The target is LPS-assembly lipoprotein LptE from Marinobacter.

Target sequence: MGKIDVREPEQADYILRLRGFRQDRRASAITVQAAAAEYTLRQTVDMDVLTRDDLPLIAETRLNSSETYRYDETNVLAKQREEEELRQQLYDRLAQQIIFRLAPLTDSRVTQLREQAVKDQEQDTR

Starting minibinder: SKLIEEVFEAAKKIVEEGKKEGKSKKETLKEAYKKAEKMLEENDAYDPIVLLYLVVRIIMYLNQ

Predicted complex (target, then binder):
């Protein structure tokens, strides 16, 4: 799906970009009858951070979260609910990784990084 | 968008109510997450990236 340009509330001068969200589910263990006994659910997203002037503050990186759960076809409705709750937990883990990477972006650090990005851009332009 | 801000404002109210009631941060986040997801779905605006962005904002609000 596409990208979204988001900004931290009013006090920060950066743009958080999230792109390329993907979720997949794969069998990670099988029974002796070759039926899936465990699944691994994995979510990934690409993030980067720019100044309001579109200068890079944090280079693009891929973040992921995953968890393994047992599959029990004898109670499908209960397993659907467990998978939905797991999906929410994995979102929380992705969000925590994003927040961890944003945590160093104080006002002074953003200013410092912006100044360095401007210098780098001036060297690349003629 | 106006919708994303409306959803976030609704989620903030859930966070504030959870704090008043003494709920854990984990329980409060789960409730705010579900509210945000439901509002996006009801408005035909569900997008996993939009929801993830909202979750980031909710967690940051919860921890201040």

Every structure and change in binding described here is computed, not measured.

Scoring Y53P suggests poorer binding. Tyr53, in the binder's third helix, rests on the target's Val6, whereas proline meets the target's Ile4 and Leu18. Proline lacks the backbone NH that a helix uses for hydrogen bonding, so strain may outweigh the new contacts. The starting design remains the current lead.

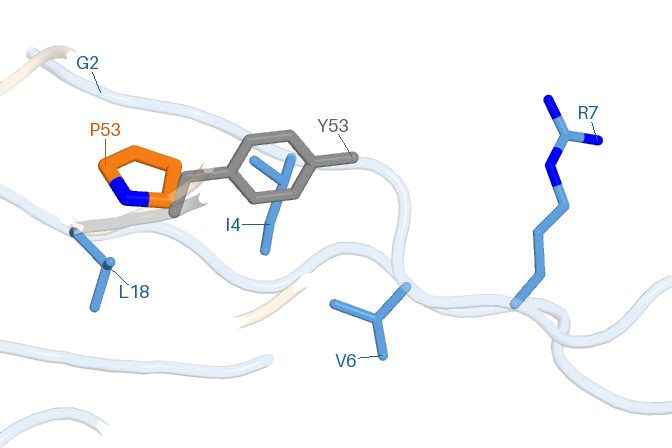
Y53P near the target's Ile4, Val6 and Leu18, with the old side chain gray, the new one orange and target residues blue. The close-ups each come from a single predicted structure, whose polar contacts are dashed; some don't hold up in repeat predictions, and the text doesn't count them.

With Y33F, the binder is predicted to bind far less readily. Tyr33, in its second helix, lies against the target's Gln88 and Tyr91. Removing just the hydroxyl leaves no reliable pose, which those contacts don't explain. The swap is dropped.

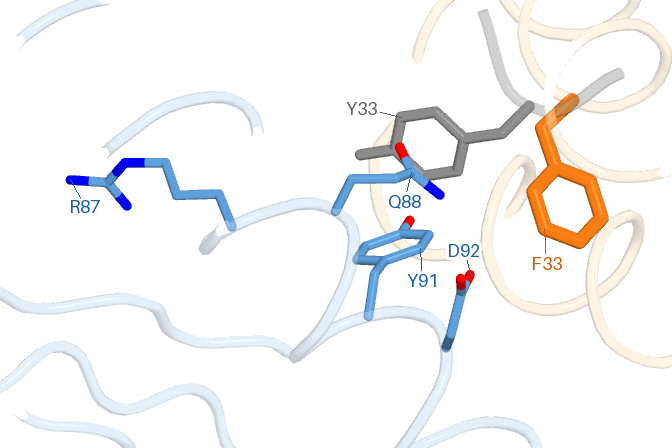
Y33F beside the target's Arg87, Gln88, Tyr91 and Asp92.

For K30H/I49N, predicted binding moves upward. In the second helix, His30 trades lysine's salt bridge to the target's Glu85 for a hydrogen bond to its Gln88, which the binder's Lys34 stops touching. In the third, Asn49 keeps isoleucine's packing on the target's Leu18, Arg19 and Phe21 and adds hydrogen bonds to the backbone of Gly20 and Phe21. An amide suits exposed loop backbone, though either swap could be responsible. Both enter the current lead.

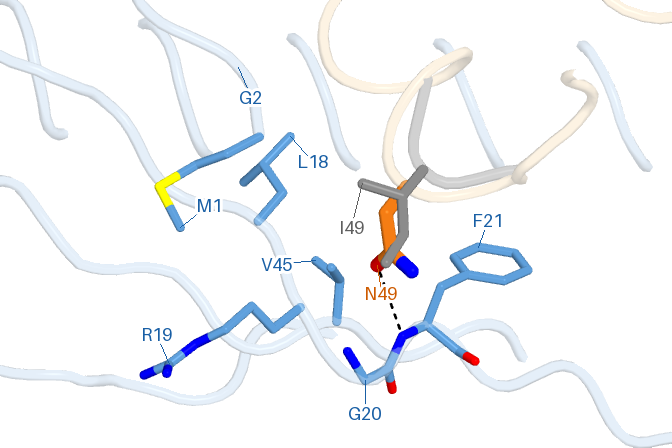
I49N among the target's Leu18, Arg19, Gly20 and Phe21.

The binder is changed by M60F, and a large impairment is predicted. Met60, late in the third helix, leans on the target's Ile99. With phenylalanine there is no dependable pose; perhaps a rigid ring cannot settle where flexible methionine does. Met60 stays.

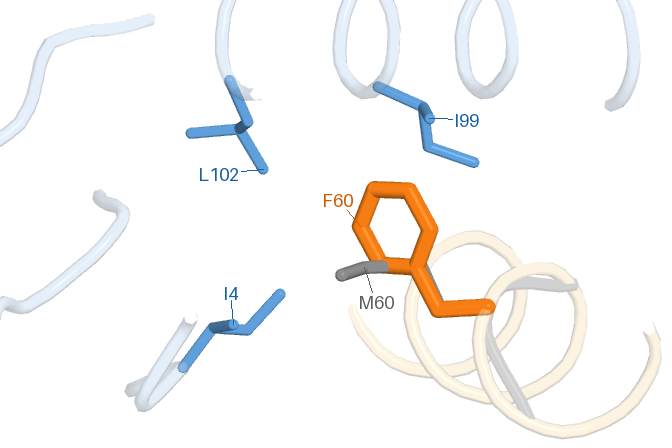
M60F laid onto the earlier design's pose, near the target's Ile4, Ile99 and Leu102.

After I59P/M60L, the binder is expected to hold on more loosely than the current lead. Both original residues contact the target's Ile99. Pro59 still does, but Leu60 only grazes Ile99 and Leu102. The pose moves, and although the binder's Leu52 gains a backbone hydrogen bond to the target's Tyr91, its His30 and Tyr33 lose their contacts. A helical proline is a plausible culprit, but the swaps aren't separated, and neither is kept.

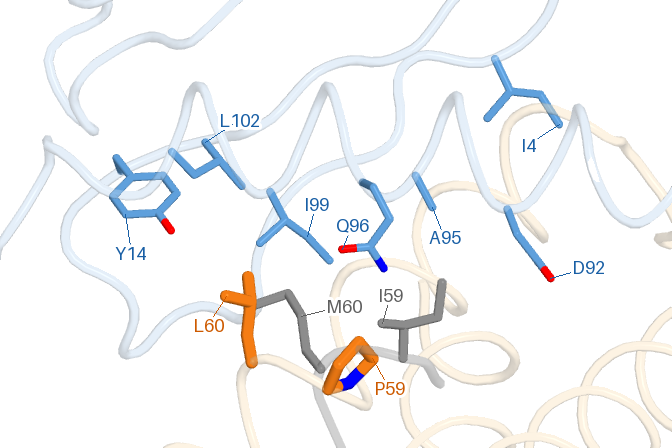
I59P/M60L near the target's Ala95, Gln96, Ile99 and Leu102.

Scoring L52Y suggests much poorer binding. The binder's Leu52 sits in a hydrophobic patch formed by the target's Leu18, Val45, Tyr91, Leu94, Ala95 and Ile98. Tyrosine reaches Phe21 and hydrogen bonds to Ala95's backbone, but displaces the binder, costing the hydrogen bonds from its His30 to Gln88 and its Pro48 backbone to Tyr91. The ring is probably too large, and leucine stays.

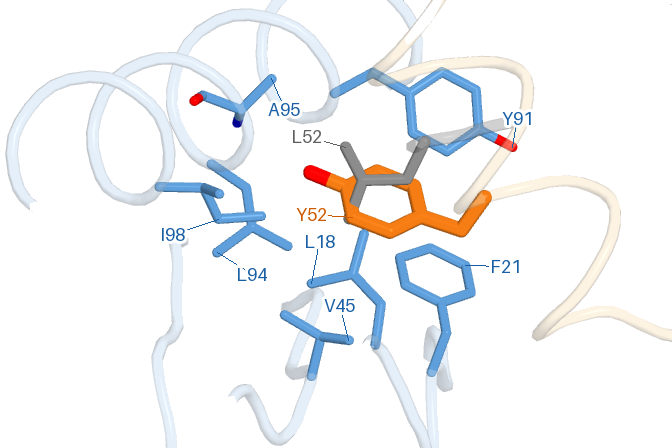
L52Y among the target's Leu18, Phe21, Val45, Tyr91, Leu94, Ala95 and Ile98.

With R57Q, the binder is predicted to bind more readily. Neither side chain at this third-helix position touches the target consistently, although the binder's Ile4 now meets the target's Val6. The effect may be indirect, through removing a positive charge, but the contacts don't settle it. Gln57 joins the current lead.

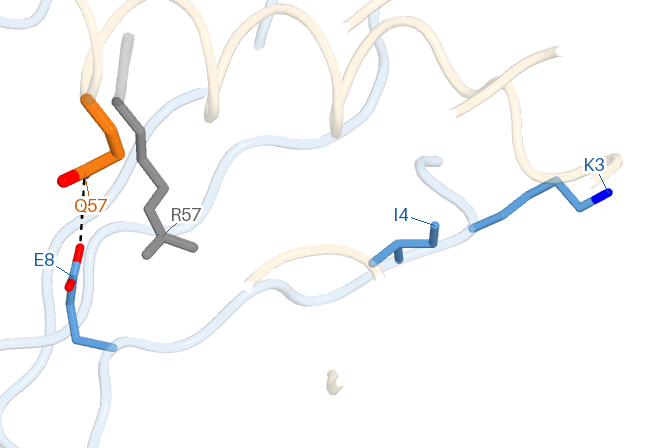
R57Q with the target's Lys3, Ile4 and Glu8.

For E37L, predicted binding falls steeply. Glu37, in the binder's second helix, sits near the target's like-charged Glu84, so removing its charge might seem helpful. Yet leucine gives no trustworthy pose. With the target's Arg87 also nearby, this spot may need a polar partner. Glu37 is retained.

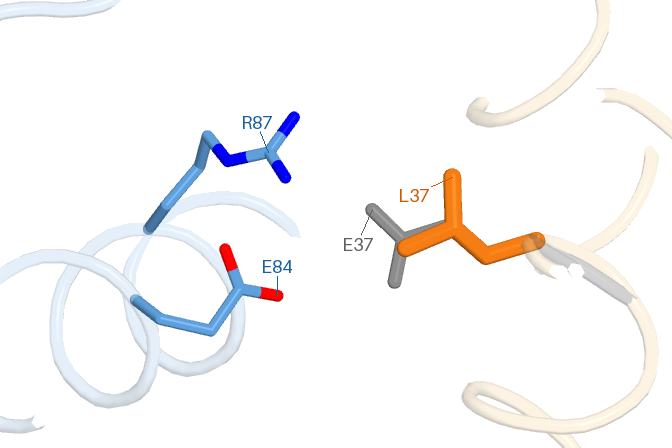
E37L overlaid on the earlier design's pose, beside the target's Glu84 and Arg87.

The binder is changed by L52Y again, now alongside Gln57, and a severe impairment is predicted. Leucine's fit between the target's strands and helix gives way to no credible pose at all. That supports a size limit here, and the swap is discarded.

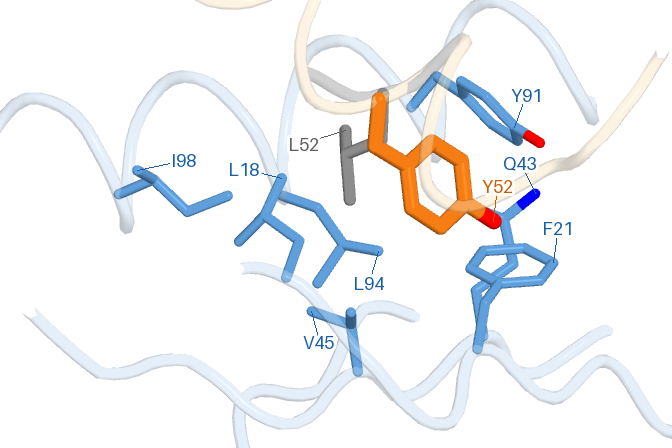
L52Y laid onto the earlier design's pose, near the target's Leu18, Val45, Tyr91 and Leu94.

After Q57H, the binder is expected to hold on about as tightly as the current lead. Glutamine has no lasting partner, histidine merely brushes the target's Leu16, and the binder's Ile4 leaves the target's Val6. Either largely neutral side chain seems acceptable, and Gln57 stays.

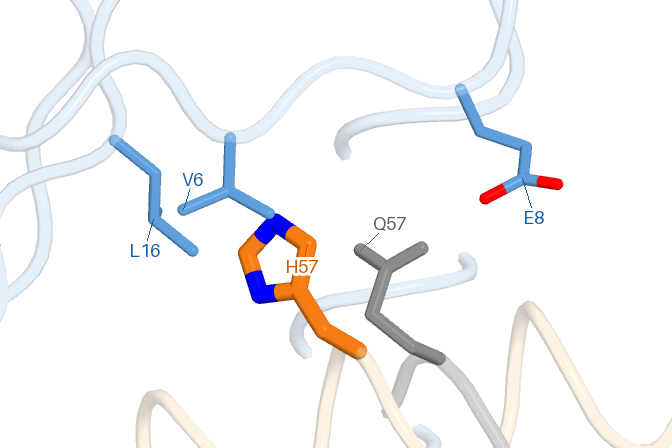
Q57H near the target's Val6, Glu8 and Leu16.

Scoring Y33F on the current lead suggests better binding. Phenylalanine keeps tyrosine's contacts with the target's Gln88 and Tyr91 and also reaches Arg87. The binder's Leu29 settles on the target's Asp92, while its Ile4 loses Val6. This swap fares badly before K30H/I49N and R57Q are present, so its value apparently depends on the surrounding sequence. Phe33 is carried forward.

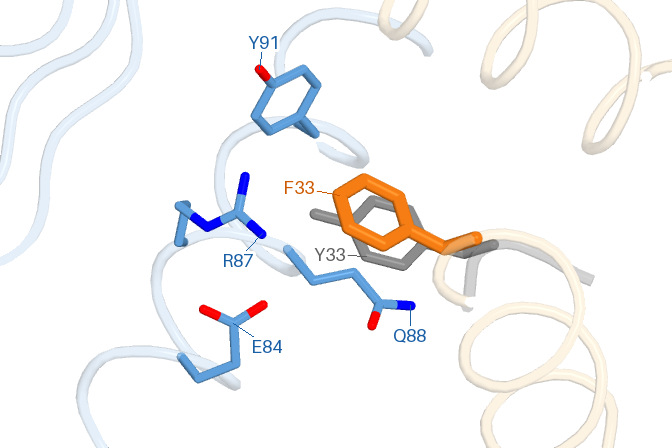
Y33F against the target's Glu84, Arg87, Gln88 and Tyr91.

With F33E, the binder is predicted to bind less readily. The ring's packing is replaced by a hydrogen bond to the target's Gln88 and a negative charge close to its Asp92. The binder's Leu29 loses Asp92, and its Glu37 loses a salt bridge that the current lead makes with the target's Arg87. Repulsion and lost packing probably both matter, so the swap is dropped.

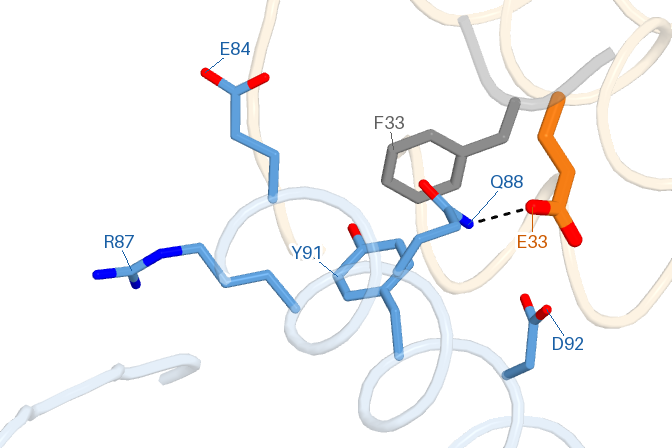
F33E beside the target's Arg87, Gln88, Tyr91 and Asp92.

For F33I, predicted binding drops sharply. Where phenylalanine covers the target's Arg87, Gln88 and Tyr91, isoleucine hardly reaches Asp92. The binder repositions, and its Leu29 and His30 lose their partners. Hydrophobicity alone seems insufficient without a ring's reach and flat face. Phe33 stays.

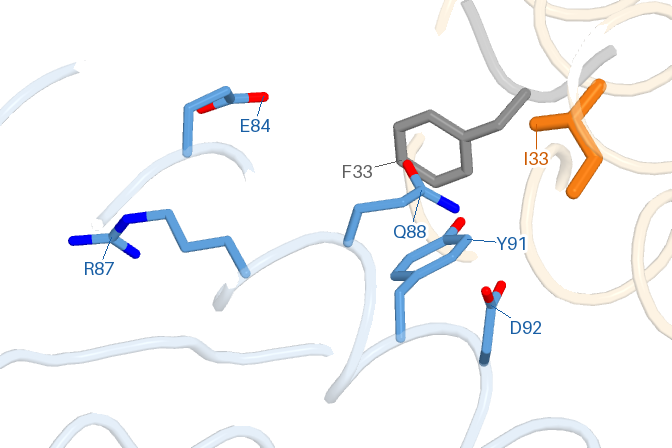
F33I near the target's Arg87, Gln88, Tyr91 and Asp92.

The binder is changed by F33Y/N49I, and a large impairment is predicted. Tyr33 keeps the target's Gln88 and Tyr91 but misses Arg87. Ile49 still packs on the target's Leu18, Arg19 and Phe21, and adds Gly2, but cannot make asparagine's hydrogen bonds to the backbone of Arg19, Gly20 and Phe21. Both losses may contribute, and neither reversal is kept.

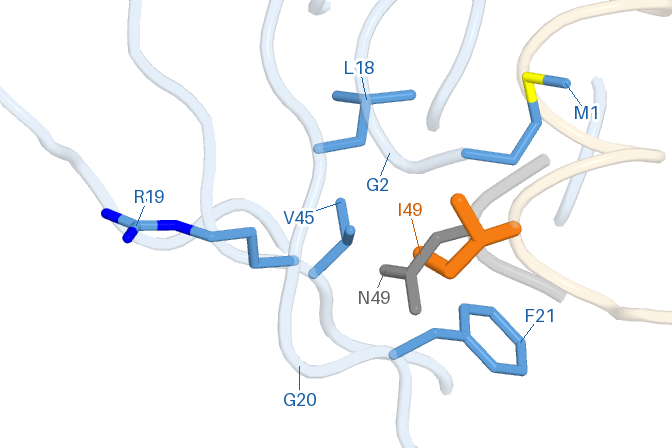
N49I with the target's Gly2, Leu18, Arg19, Gly20 and Phe21.

After E37Y/P48I, the binder is expected to hold on far more loosely than the current lead, and no convincing pose emerges. Tyrosine cannot reproduce the salt bridge from the binder's Glu37 to the target's Arg87. Isoleucine replaces a proline that rests on the target's Phe21 and may help start the third helix. Blame can't be divided, and both swaps are dropped.

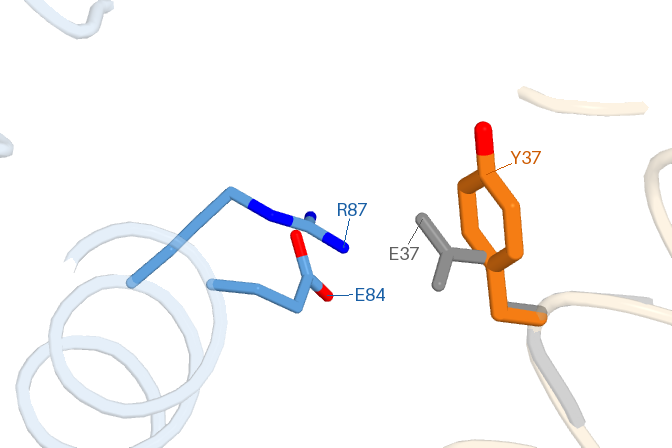
E37Y superimposed on the earlier design's pose, beside the target's Glu84 and Arg87.

Scoring H30K/N49I suggests much poorer binding. Lys30 returns to the target's Glu85, abandoning histidine's hydrogen bond to Gln88. Ile49 keeps its packing but forfeits the backbone hydrogen bonds, and the binder's Phe33 loses the target's Arg87. Both paired reversals involving N49I fare badly, which points toward asparagine without isolating it. The current lead stands.

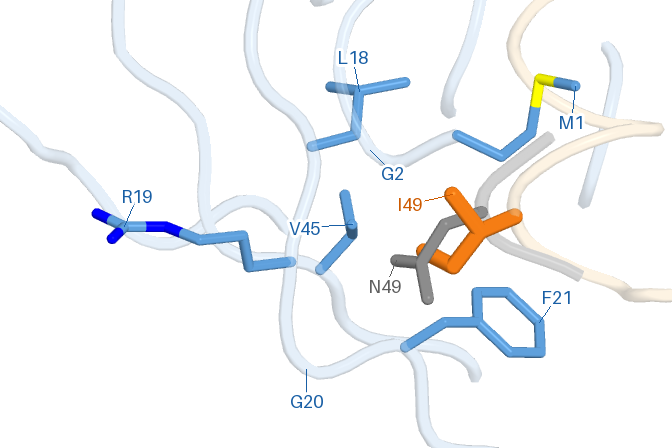
N49I beside the target's Leu18, Arg19, Gly20 and Phe21.

With L29H, the binder is predicted to bind about as before. Leu29, in its second helix, rests on the target's Asp92. Histidine keeps that contact and adds a hydrogen bond, but the binder's Phe33 loses the target's Arg87. Gain and loss may cancel, and Leu29 stays.

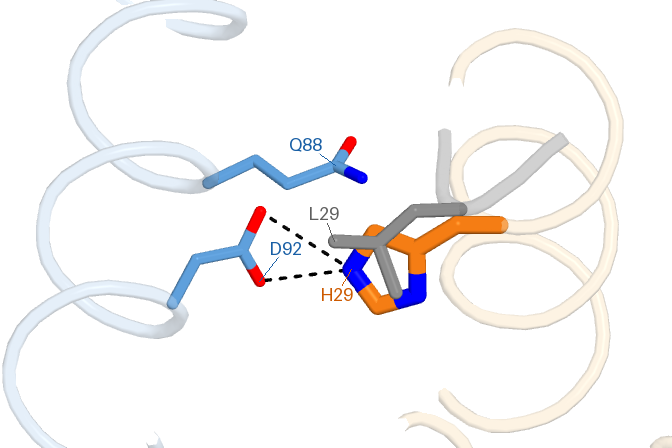
L29H next to the target's Gln88 and Asp92.

The best design overall carries K30H/Y33F/I49N/R57Q. It has a confidently modelled interface and is predicted to bind far better than the start.

Final sequence: SKLIEEVFEAAKKIVEEGKKEGKSKKETLHEAFKKAEKMLEENDAYDPNVLLYLVVQIIMYLNQ

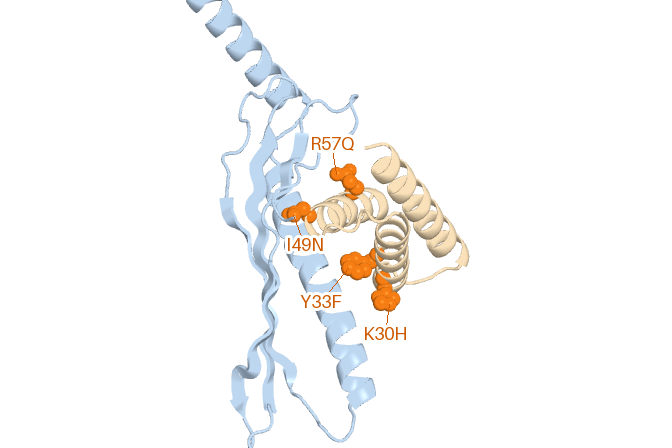
The whole final complex, with the target pale blue, the binder pale orange and side chains that differ from the start as orange spheres.

The predictions favor a binder whose third helix lays aliphatic side chains along the target's hydrophobic surface: Leu52 between Leu18, Val45 and the target helix, Leu51 and Val55 on Tyr91, and Val56, Ile59 and Met60 toward Ile99. At the target's Gly20–Phe21 loop, they favor the binder's Pro48 for packing and Asn49 for backbone hydrogen bonds.

On the second helix, the preferred combination is His30 bonding to the target's Gln88, Glu37 pairing with its Arg87, and an aromatic ring at 33, with phenylalanine ahead only in the later background. Binder position 29 tolerates leucine or histidine, and 57 appears to prefer a neutral polar residue to arginine. The predictions disfavor tyrosine at binder position 52, phenylalanine at 60, glutamate or isoleucine at 33, hydrophobic replacements for Glu37, and prolines within the body of the third helix.